The target was UPF0102 protein DC094_02345 from Pelagibaculum spongiae.

Target sequence: MEHFSSLRLWQKKERQAERFLIEQGLKLLGRNFHCKHGEIDLIMKDRQTLVFVEVRYRNNSRHGSPAASVSPSKQNKIRKSAQIYLQRYVHRNSMEPRCRFDVISLQPGKTNWLPGAF

Starting nanobody, numbered sequentially along the chain: DVQLVESGGGLVHPGGSLRLSCAASGRTISDYAMGWFRQAPGKDREFVAAIRWDGSKTYYADSVQGRFTISRDNDKNSVYLQMNSLKPEDTAVYYCAADLFLGEEITAETFDYWGRGTQVTVSS

Folding the sequences together gives this model.
């Protein structure tokens, strides 16, 4: 049974980030949401806060590349997508939650969680 | 908000075909992913098919793959389900659904807007 190994690796790493956040007490709302304006890797709930998560994978360590490794263009797409998701969430739940944007940076043997990274 | 109205349901013999239509109003569907779900008596609403806002990708439940075809016509603000080689287990109320997002998992809980359904009955 042949698979696209890079896709399966990405899915495994994204699930690593998801499990890590669940261990921190967050609840999963969804994975890999796509809309017309972009995509969001994970959407989580931290008590009353809606958390939009960008998962980054690196196979080596480099200093000087923290949350800034998410480009301004990518951040904009995530913000636009999150804004639409928020409007939908408010409509669905009749409740305006707090929001934040987190980055999970995955490296061999290390998970770096950057709450409120942008 | 989007309002959705299904039509085209009915009674058909096994092996037959039906074409369901879903007319949208209130907003253009060009921003929405569209889907079809079905609910048989005593069962949960289950995923049948979905299509991206621009028609670039379609998704099907394993049980209907190769027999059903979802399509959209954004100019007519409509989405369709062509159902071929129908079986008795396809008997259900079919619902049109819309959402601004498609996630990795396509379930009824991920769609915000729903039609009232159209009955499809497949029997000898």
């Amino acid at each position: 049974m042949e698979h696209f190994s890079s896709l399966r690796l990405w899915q495994k790493k994204e699930r690593q980030a998801e499990r890590f956040l669940i261990e921190q007490g967050l609840k999963l709302l969804g994975r890999n949401f796509h809309c017309k304006h972009g995509e969001i890797d994970l959407i989580m709930k931290d008590r009353q806060t809606l958390v939009f998560v960008e998962v980054r994978y690196r196979n080596n360590s480099r200093h000087g590349s923290p949350a800034a490794s998410v480009s301004p263009s990518k951040q904009n797409k995530i913000r636009k997508s999150a804004q639409i998701y928020l409007q939908r969430y408010v409509h669905r739940n009749s409740m305006e939650p707090r929001c934040r944007f987190d980055v999970i940076s995955l490296q061999p043997g290390k998970t770096n969680w950057l709450p409120g990274a942008f | 908000d989007v309002q959705l109205v299904e039509s085209g349901g009915g009674l058909v013999h096994p092996g037959g075909s039906l074409r369901l239509s879903c007319a949208a109003s209130g907003r253009t569907i060009s921003d929405y992913a569209m889907g079809w779900f079905r609910q048989a008596p005593g069962k949960d609403r289950e995923f049948v098919a979905a299509i991206r806002w621009d028609g670039s990708k379609t998704y099907y439940a394993d049980s209907v793959q190769g027999r059903f075809t979802i399509s959209r016509d954004n100019d007519k603000n409509s989405v369709y389900l062509q159902m071929n080689s129908l079986k008795p287990e396809d008997t259900a109320v079919y619902y049109c659904a819309a959402d601004l997002f498609l996630g990795e998992e396509i379930t009824a809980e991920t769609f915000d807007y729903w039609g009232r359904g159209t009955q499809v009955t497949v029997s000898s």

All structures and binding changes described here were predicted by a computational model, and none was observed in an experiment.

## Mutant 1: R52S+G103E

In the computational screen, R52S+G103E was predicted to weaken binding relative to the starting nanobody, which served as the working design. The mutant removed a positive charge from CDR2 and replaced a flexible CDR3 glycine with an acid. Neither sequence had a reliable pose on the target, so the loss could not be traced to any contact.

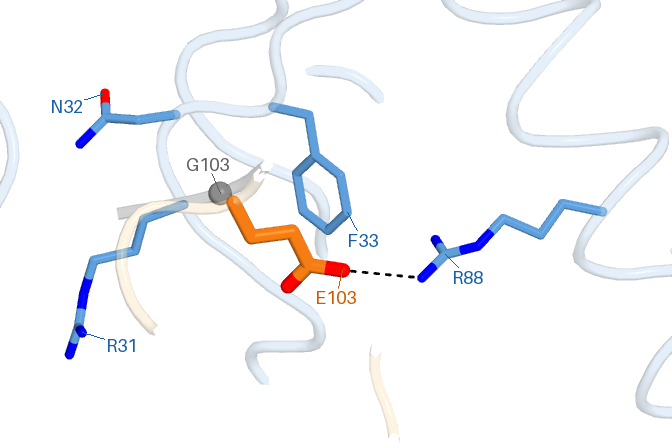
G103E near target R31, N32, F33 and R88, with the old side chain in gray, the new one in orange and target residues in blue. Dashes in these pictures mark polar contacts in a single prediction; the text follows the consensus of the predictions, so the two can differ.

## Mutant 2: D112Y

With D112Y, predicted binding worsened. An acid late in CDR3 became a large, neutral aromatic residue. The binder's placement remained uncertain, leaving open whether charge or size mattered.

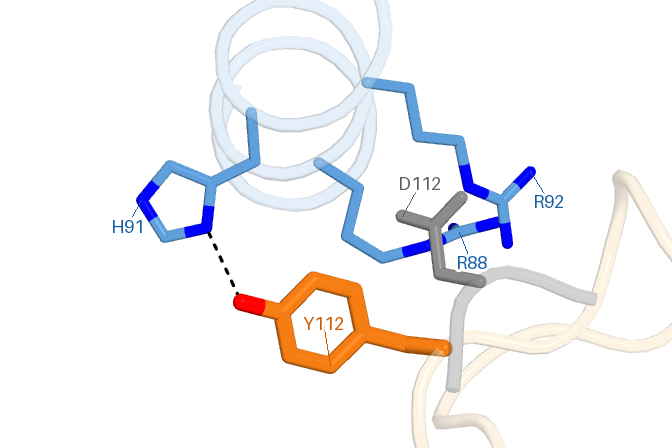
D112Y with target R88, H91 and R92.

## Mutant 3: E104Q+E109K

For E104Q+E109K, computed affinity fell below that of the working design. Neutralizing one CDR3 glutamate and reversing the charge of another made the loop more positive, but yielded no dependable pose to interpret.

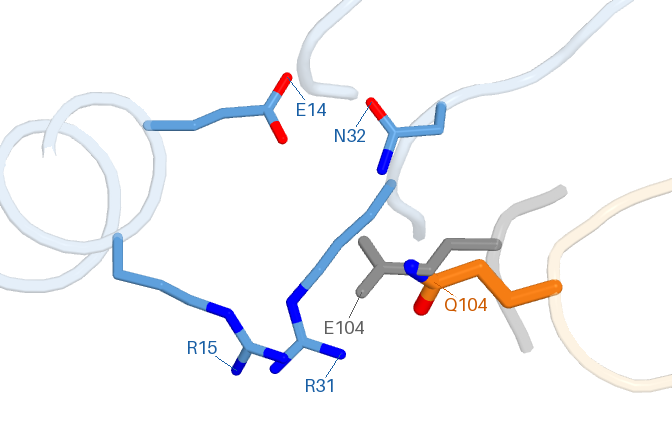
E104Q with target E14, R15, R31 and N32.

## Mutant 4: L102P

Comparing L102P with the working design, the predicted advantage lay with the working design. Proline restricts the backbone and lacks an amide hydrogen to donate. Either could have hindered CDR3, though the model was too unsure of the complex to show it.

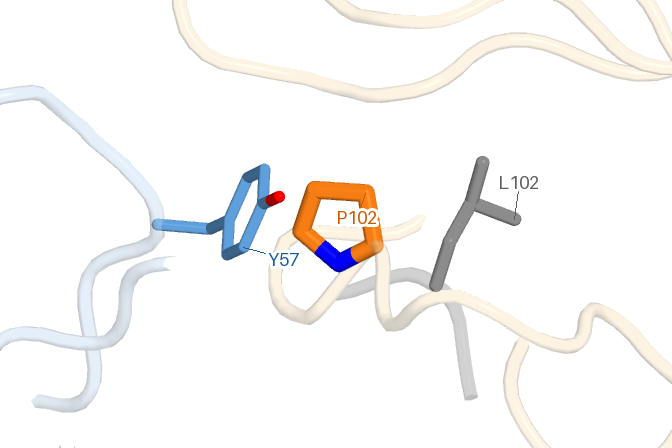
L102P near target Y57, with the earlier binder overlaid on the mutant's pose.

## Mutant 5: D99W

According to the structural model, D99W decreased binding to the target. It put the largest aromatic side chain in place of a small acid near the start of CDR3. Again, no trustworthy contacts were available to explain the result.

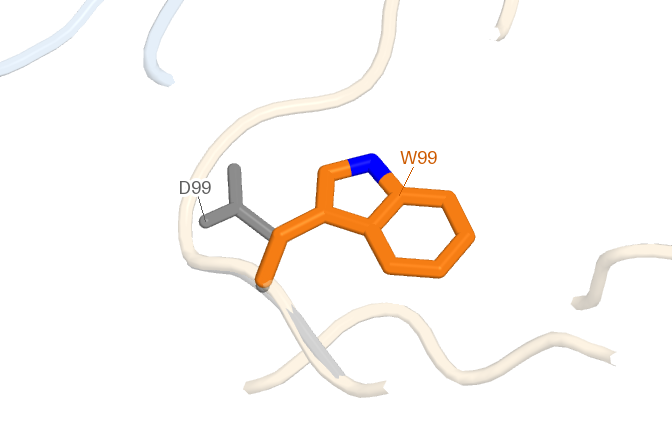
D99W, with the earlier binder overlaid on the mutant's pose and no target residue close enough to draw.

## Mutant 6: E104Y

E104Y brought a loss in predicted affinity. Trading this CDR3 acid for an aromatic ring left the pose unresolved and the cause unknown.

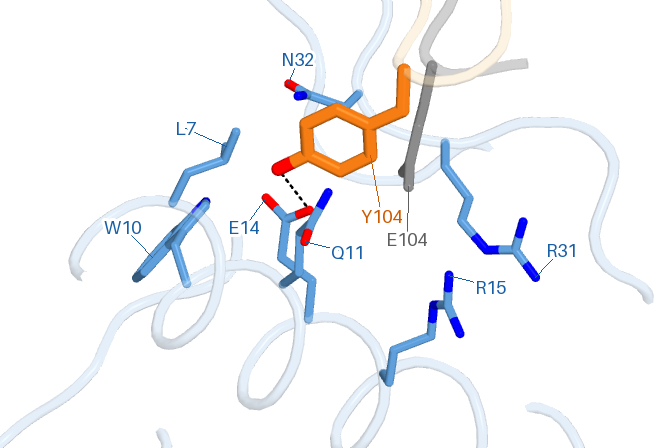
E104Y among target W10, Q11, E14, R15, R31 and N32.

## Mutant 7: F101H+G103I

F101H+G103I was predicted to weaken binding. The mutant made one CDR3 ring more polar and replaced the nearby glycine with a branched side chain. It also lacked a credible pose, and the starting sequence remained the working design.

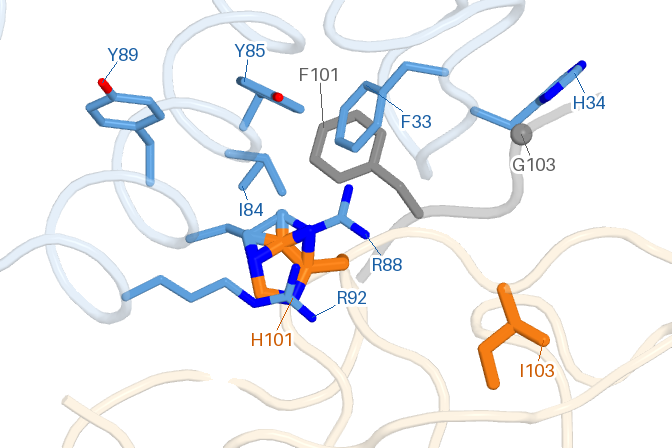
F101H+G103I with target F33, H34, I84, Y85 and R88.

## Mutant 8: W53L+E104D

With W53L+E104D, modelled binding improved, and the mutant became the working design. For the first time, the binder had a well-defined pose. In CDR2, L53 packed against target H34, C35 and K36, where a strand ran into a loop. In CDR3, D104 formed a main-chain hydrogen bond with target R31, while also touching and hydrogen bonding to target N32.

Both mutations shortened a side chain, which may have let the loops settle against this stretch of the target. Because they arrived together, neither could be credited alone.

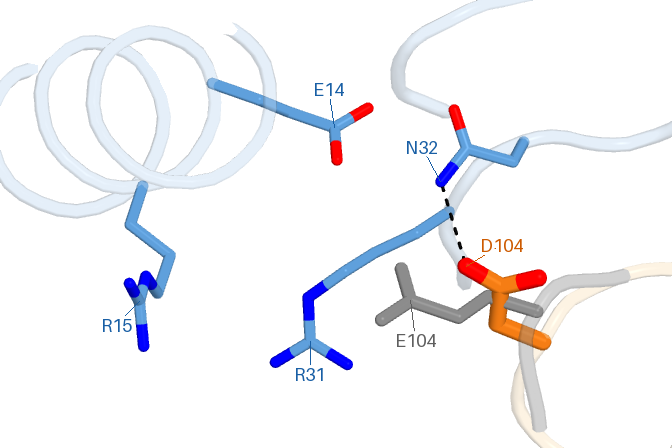
E104D beside target E14, R15, R31 and N32.

## Mutant 9: L102N

For L102N, computed affinity dropped far below that of the working design. In CDR3, L102 had been hydrogen bonded to target H34, backbone to backbone, and the mutant no longer had a reliable pose. Asparagine could in principle make the same bond, so the leucine side chain probably helped hold the loop in a suitable shape.

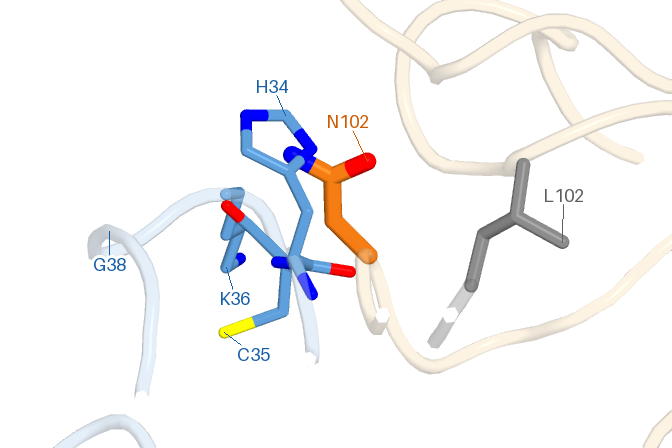
L102N near target H34, C35, K36 and G38, with the mutant overlaid on the working design's pose.

## Mutant 10: D99Y

Between D99Y and the working design, the mutant had a large predicted advantage, and it was carried forward. D99 had packed against R88, on a target helix, and formed a salt bridge with it. Y99 kept the packing without the charge pairing.

Elsewhere, binder R52 and E105 gained hydrogen bonds to the backbone of target N32 and R31, respectively, and the backbone of binder E109 gained one to target R88. Binder D31 lost its salt bridge with target K36. Removing the acid may have freed the target's arginine to engage the CDR3 backbone. Bulk alone was an unlikely explanation, since tryptophan here had fared poorly in the starting sequence.

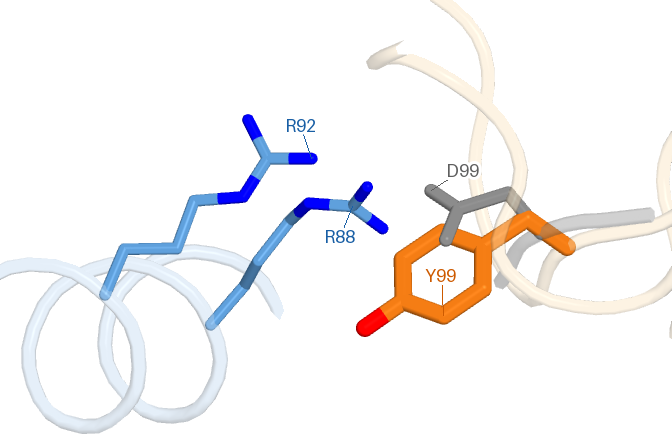
D99Y with target R88 and R92.

## Mutant 11: Y99N+E105L

According to the model, Y99N+E105L increased binding, and it became the working design. In CDR3, E105 had packed against target R31, formed a salt bridge with it and hydrogen bonded to its backbone. L105 gave up the polar contacts and lay across target L28, G30 and R31. Leucine plausibly suited this strand surface, where a glycine left room beside the nonpolar L28.

N99 only grazed target R88, while binder D112 began packing against that arginine. Binder R52 lost its hydrogen bond to the backbone of target N32. The mutations were not tested separately, but the tyrosine ring was evidently dispensable in this combination.

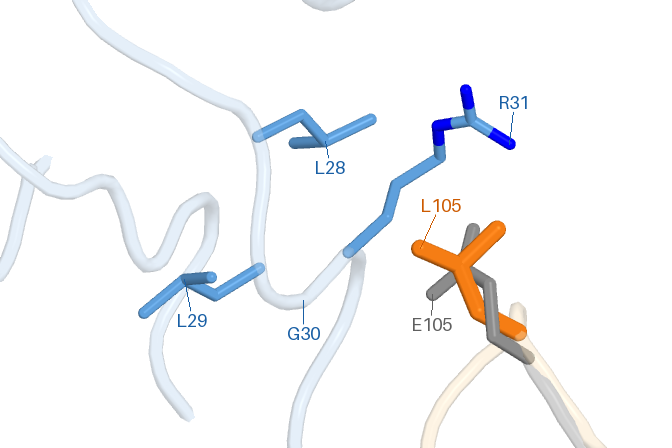
E105L against target L28, L29, G30 and R31.

## Mutant 12: D104Q+L105V

D104Q+L105V produced a large loss in predicted affinity. Binder D104 had been hydrogen bonded to target R31 and N32, and L105 had covered the adjoining strand surface, but the mutant could not be placed with confidence. Glutamine may have been too long for the N32 contact, or valine too short to reach target L28.

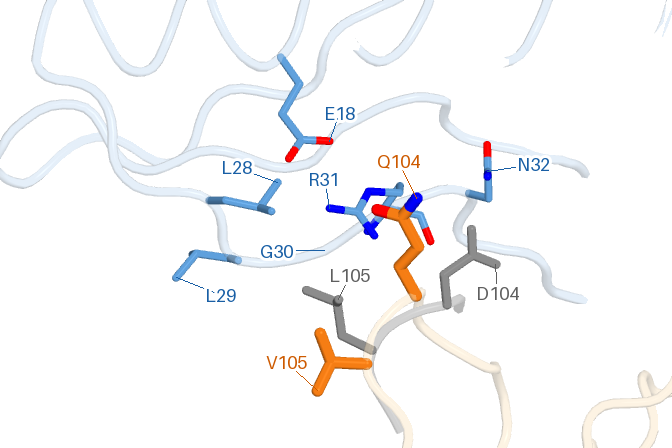
D104Q+L105V near target L28, G30, R31 and N32, with the mutant overlaid on the working design's pose.

## Mutant 13: G103L+L105A

The screen predicted that G103L+L105A would greatly weaken binding. Binder G103 had only brushed target R31, N32 and F33, while L105 had packed against target L28, G30 and R31. The mutant lost the defined pose. Alanine offered little surface for that packing, and leucine at 103 may have crowded the loop, but their effects could not be separated.

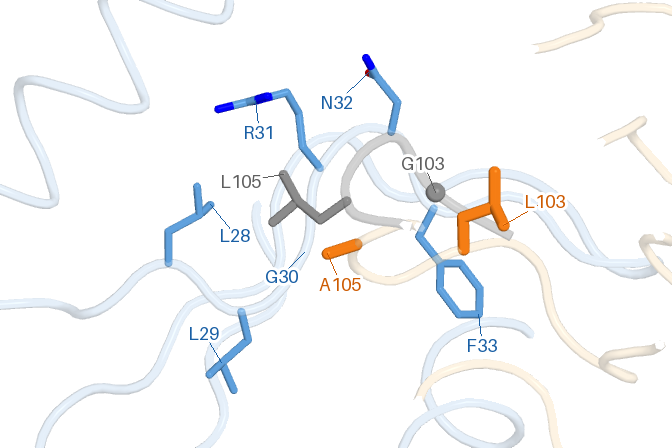
G103L+L105A along target L28 to F33, with the mutant overlaid on the working design's pose.

## Mutant 14: L53Y

With L53Y, predicted binding worsened. Tyrosine packed against the same target residues as leucine: H34, C35 and K36. Binder D31 gained packing on target K36, and binder N99 gained a hydrogen bond to target R88. However, binder R52 lost its salt bridge with target E39, and binder F101 lost contact with target C35. The larger ring probably shifted its neighbors, consistent with the earlier gain when tryptophan was replaced here.

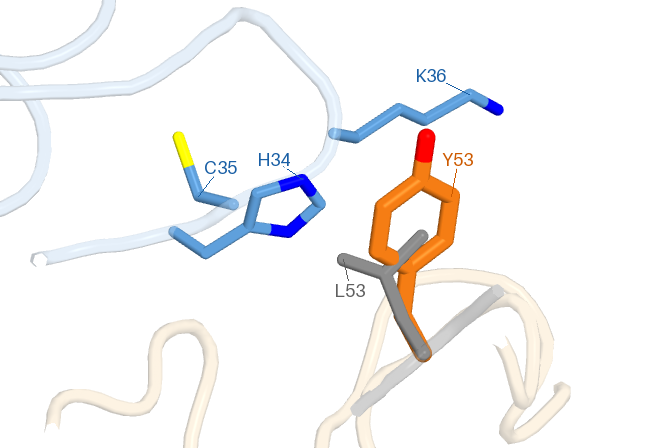
L53Y beside target H34, C35 and K36.

## Mutant 15: R52H+L102V

For R52H+L102V, computed affinity decreased relative to the working design. H52 still packed against target H34 and added a hydrogen bond to it, but lacked the salt bridge that R52 had made with target E39. V102 preserved the main-chain bond to target H34. The missing charge pair was a plausible cause, although valine could also have affected the loop's shape.

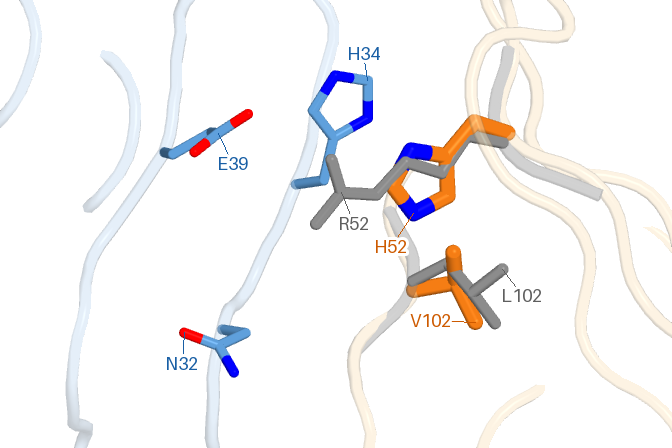
R52H+L102V with target N32, H34 and E39.

## Mutant 16: G103R

Against G103R, the working design held a large predicted advantage. Binder G103 had made only glancing contact with target R31, N32 and F33, yet arginine there left no reliable pose. Every mutant that replaced this glycine had fared worse, though only this one isolated the position. The loop probably needed glycine's small size or backbone freedom, and a positive charge near target R31 may have added to the cost.

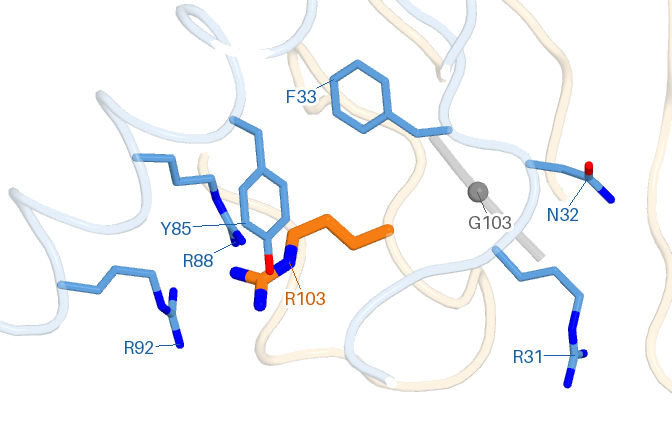
G103R near target R31, N32, F33, Y85 and R88, with the mutant overlaid on the working design's pose.

## What the predictions favored

The best design was mutant 11, which differed from the start by W53L+D99N+E104D+E105L. It had a confidently modelled interface and far stronger predicted binding than the starting nanobody.

Final sequence: DVQLVESGGGLVHPGGSLRLSCAASGRTISDYAMGWFRQAPGKDREFVAAIRLDGSKTYYADSVQGRFTISRDNDKNSVYLQMNSLKPEDTAVYYCAANLFLGDLITAETFDYWGRGTQVTVSS

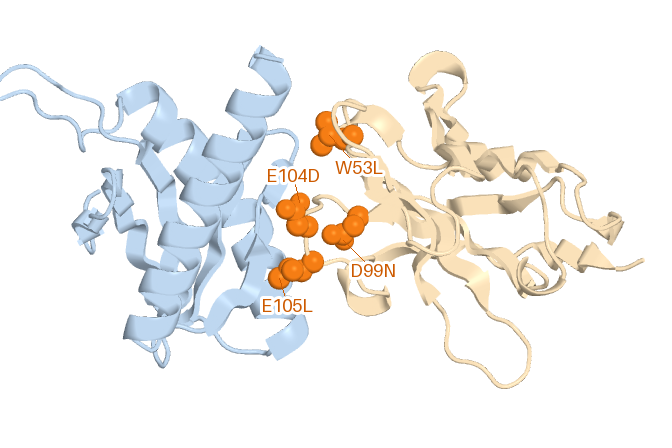
The final complex, with the target in pale blue, the binder in pale orange and the side chains changed from the start as orange spheres.

The predictions favored a CDR3 that followed the target from L28 to C35, with binder L102 and D104 making main-chain hydrogen bonds to target H34 and R31. The preferred side chains were leucine at 102, glycine at 103, a short acid at 104 beside target N32, and leucine at 105 over target L28 and G30. Binder F101 supplied an aromatic ring between target F33 and C35 and the helical residues I84, Y85 and R88.

Target R88 was hydrogen bonded to the backbone of binder E109 and T110, and the acid of binder D112 paired with target R88 and R92. At binder position 99, neutral tyrosine or asparagine featured in better designs than aspartate. In CDR2, the model favored arginine at 52 opposite target E39 and a medium-sized nonpolar residue at 53. Binder D54 hydrogen bonded to target H34 and binder D31 paired with target K36, though neither was mutated.

The predictions argued against replacing the binder's glycine at 103, putting proline or asparagine at 102, or placing a large ring at 53. On the weaker evidence of paired mutations, they also disfavored removing the charge at 52, lengthening 104 or shortening 105.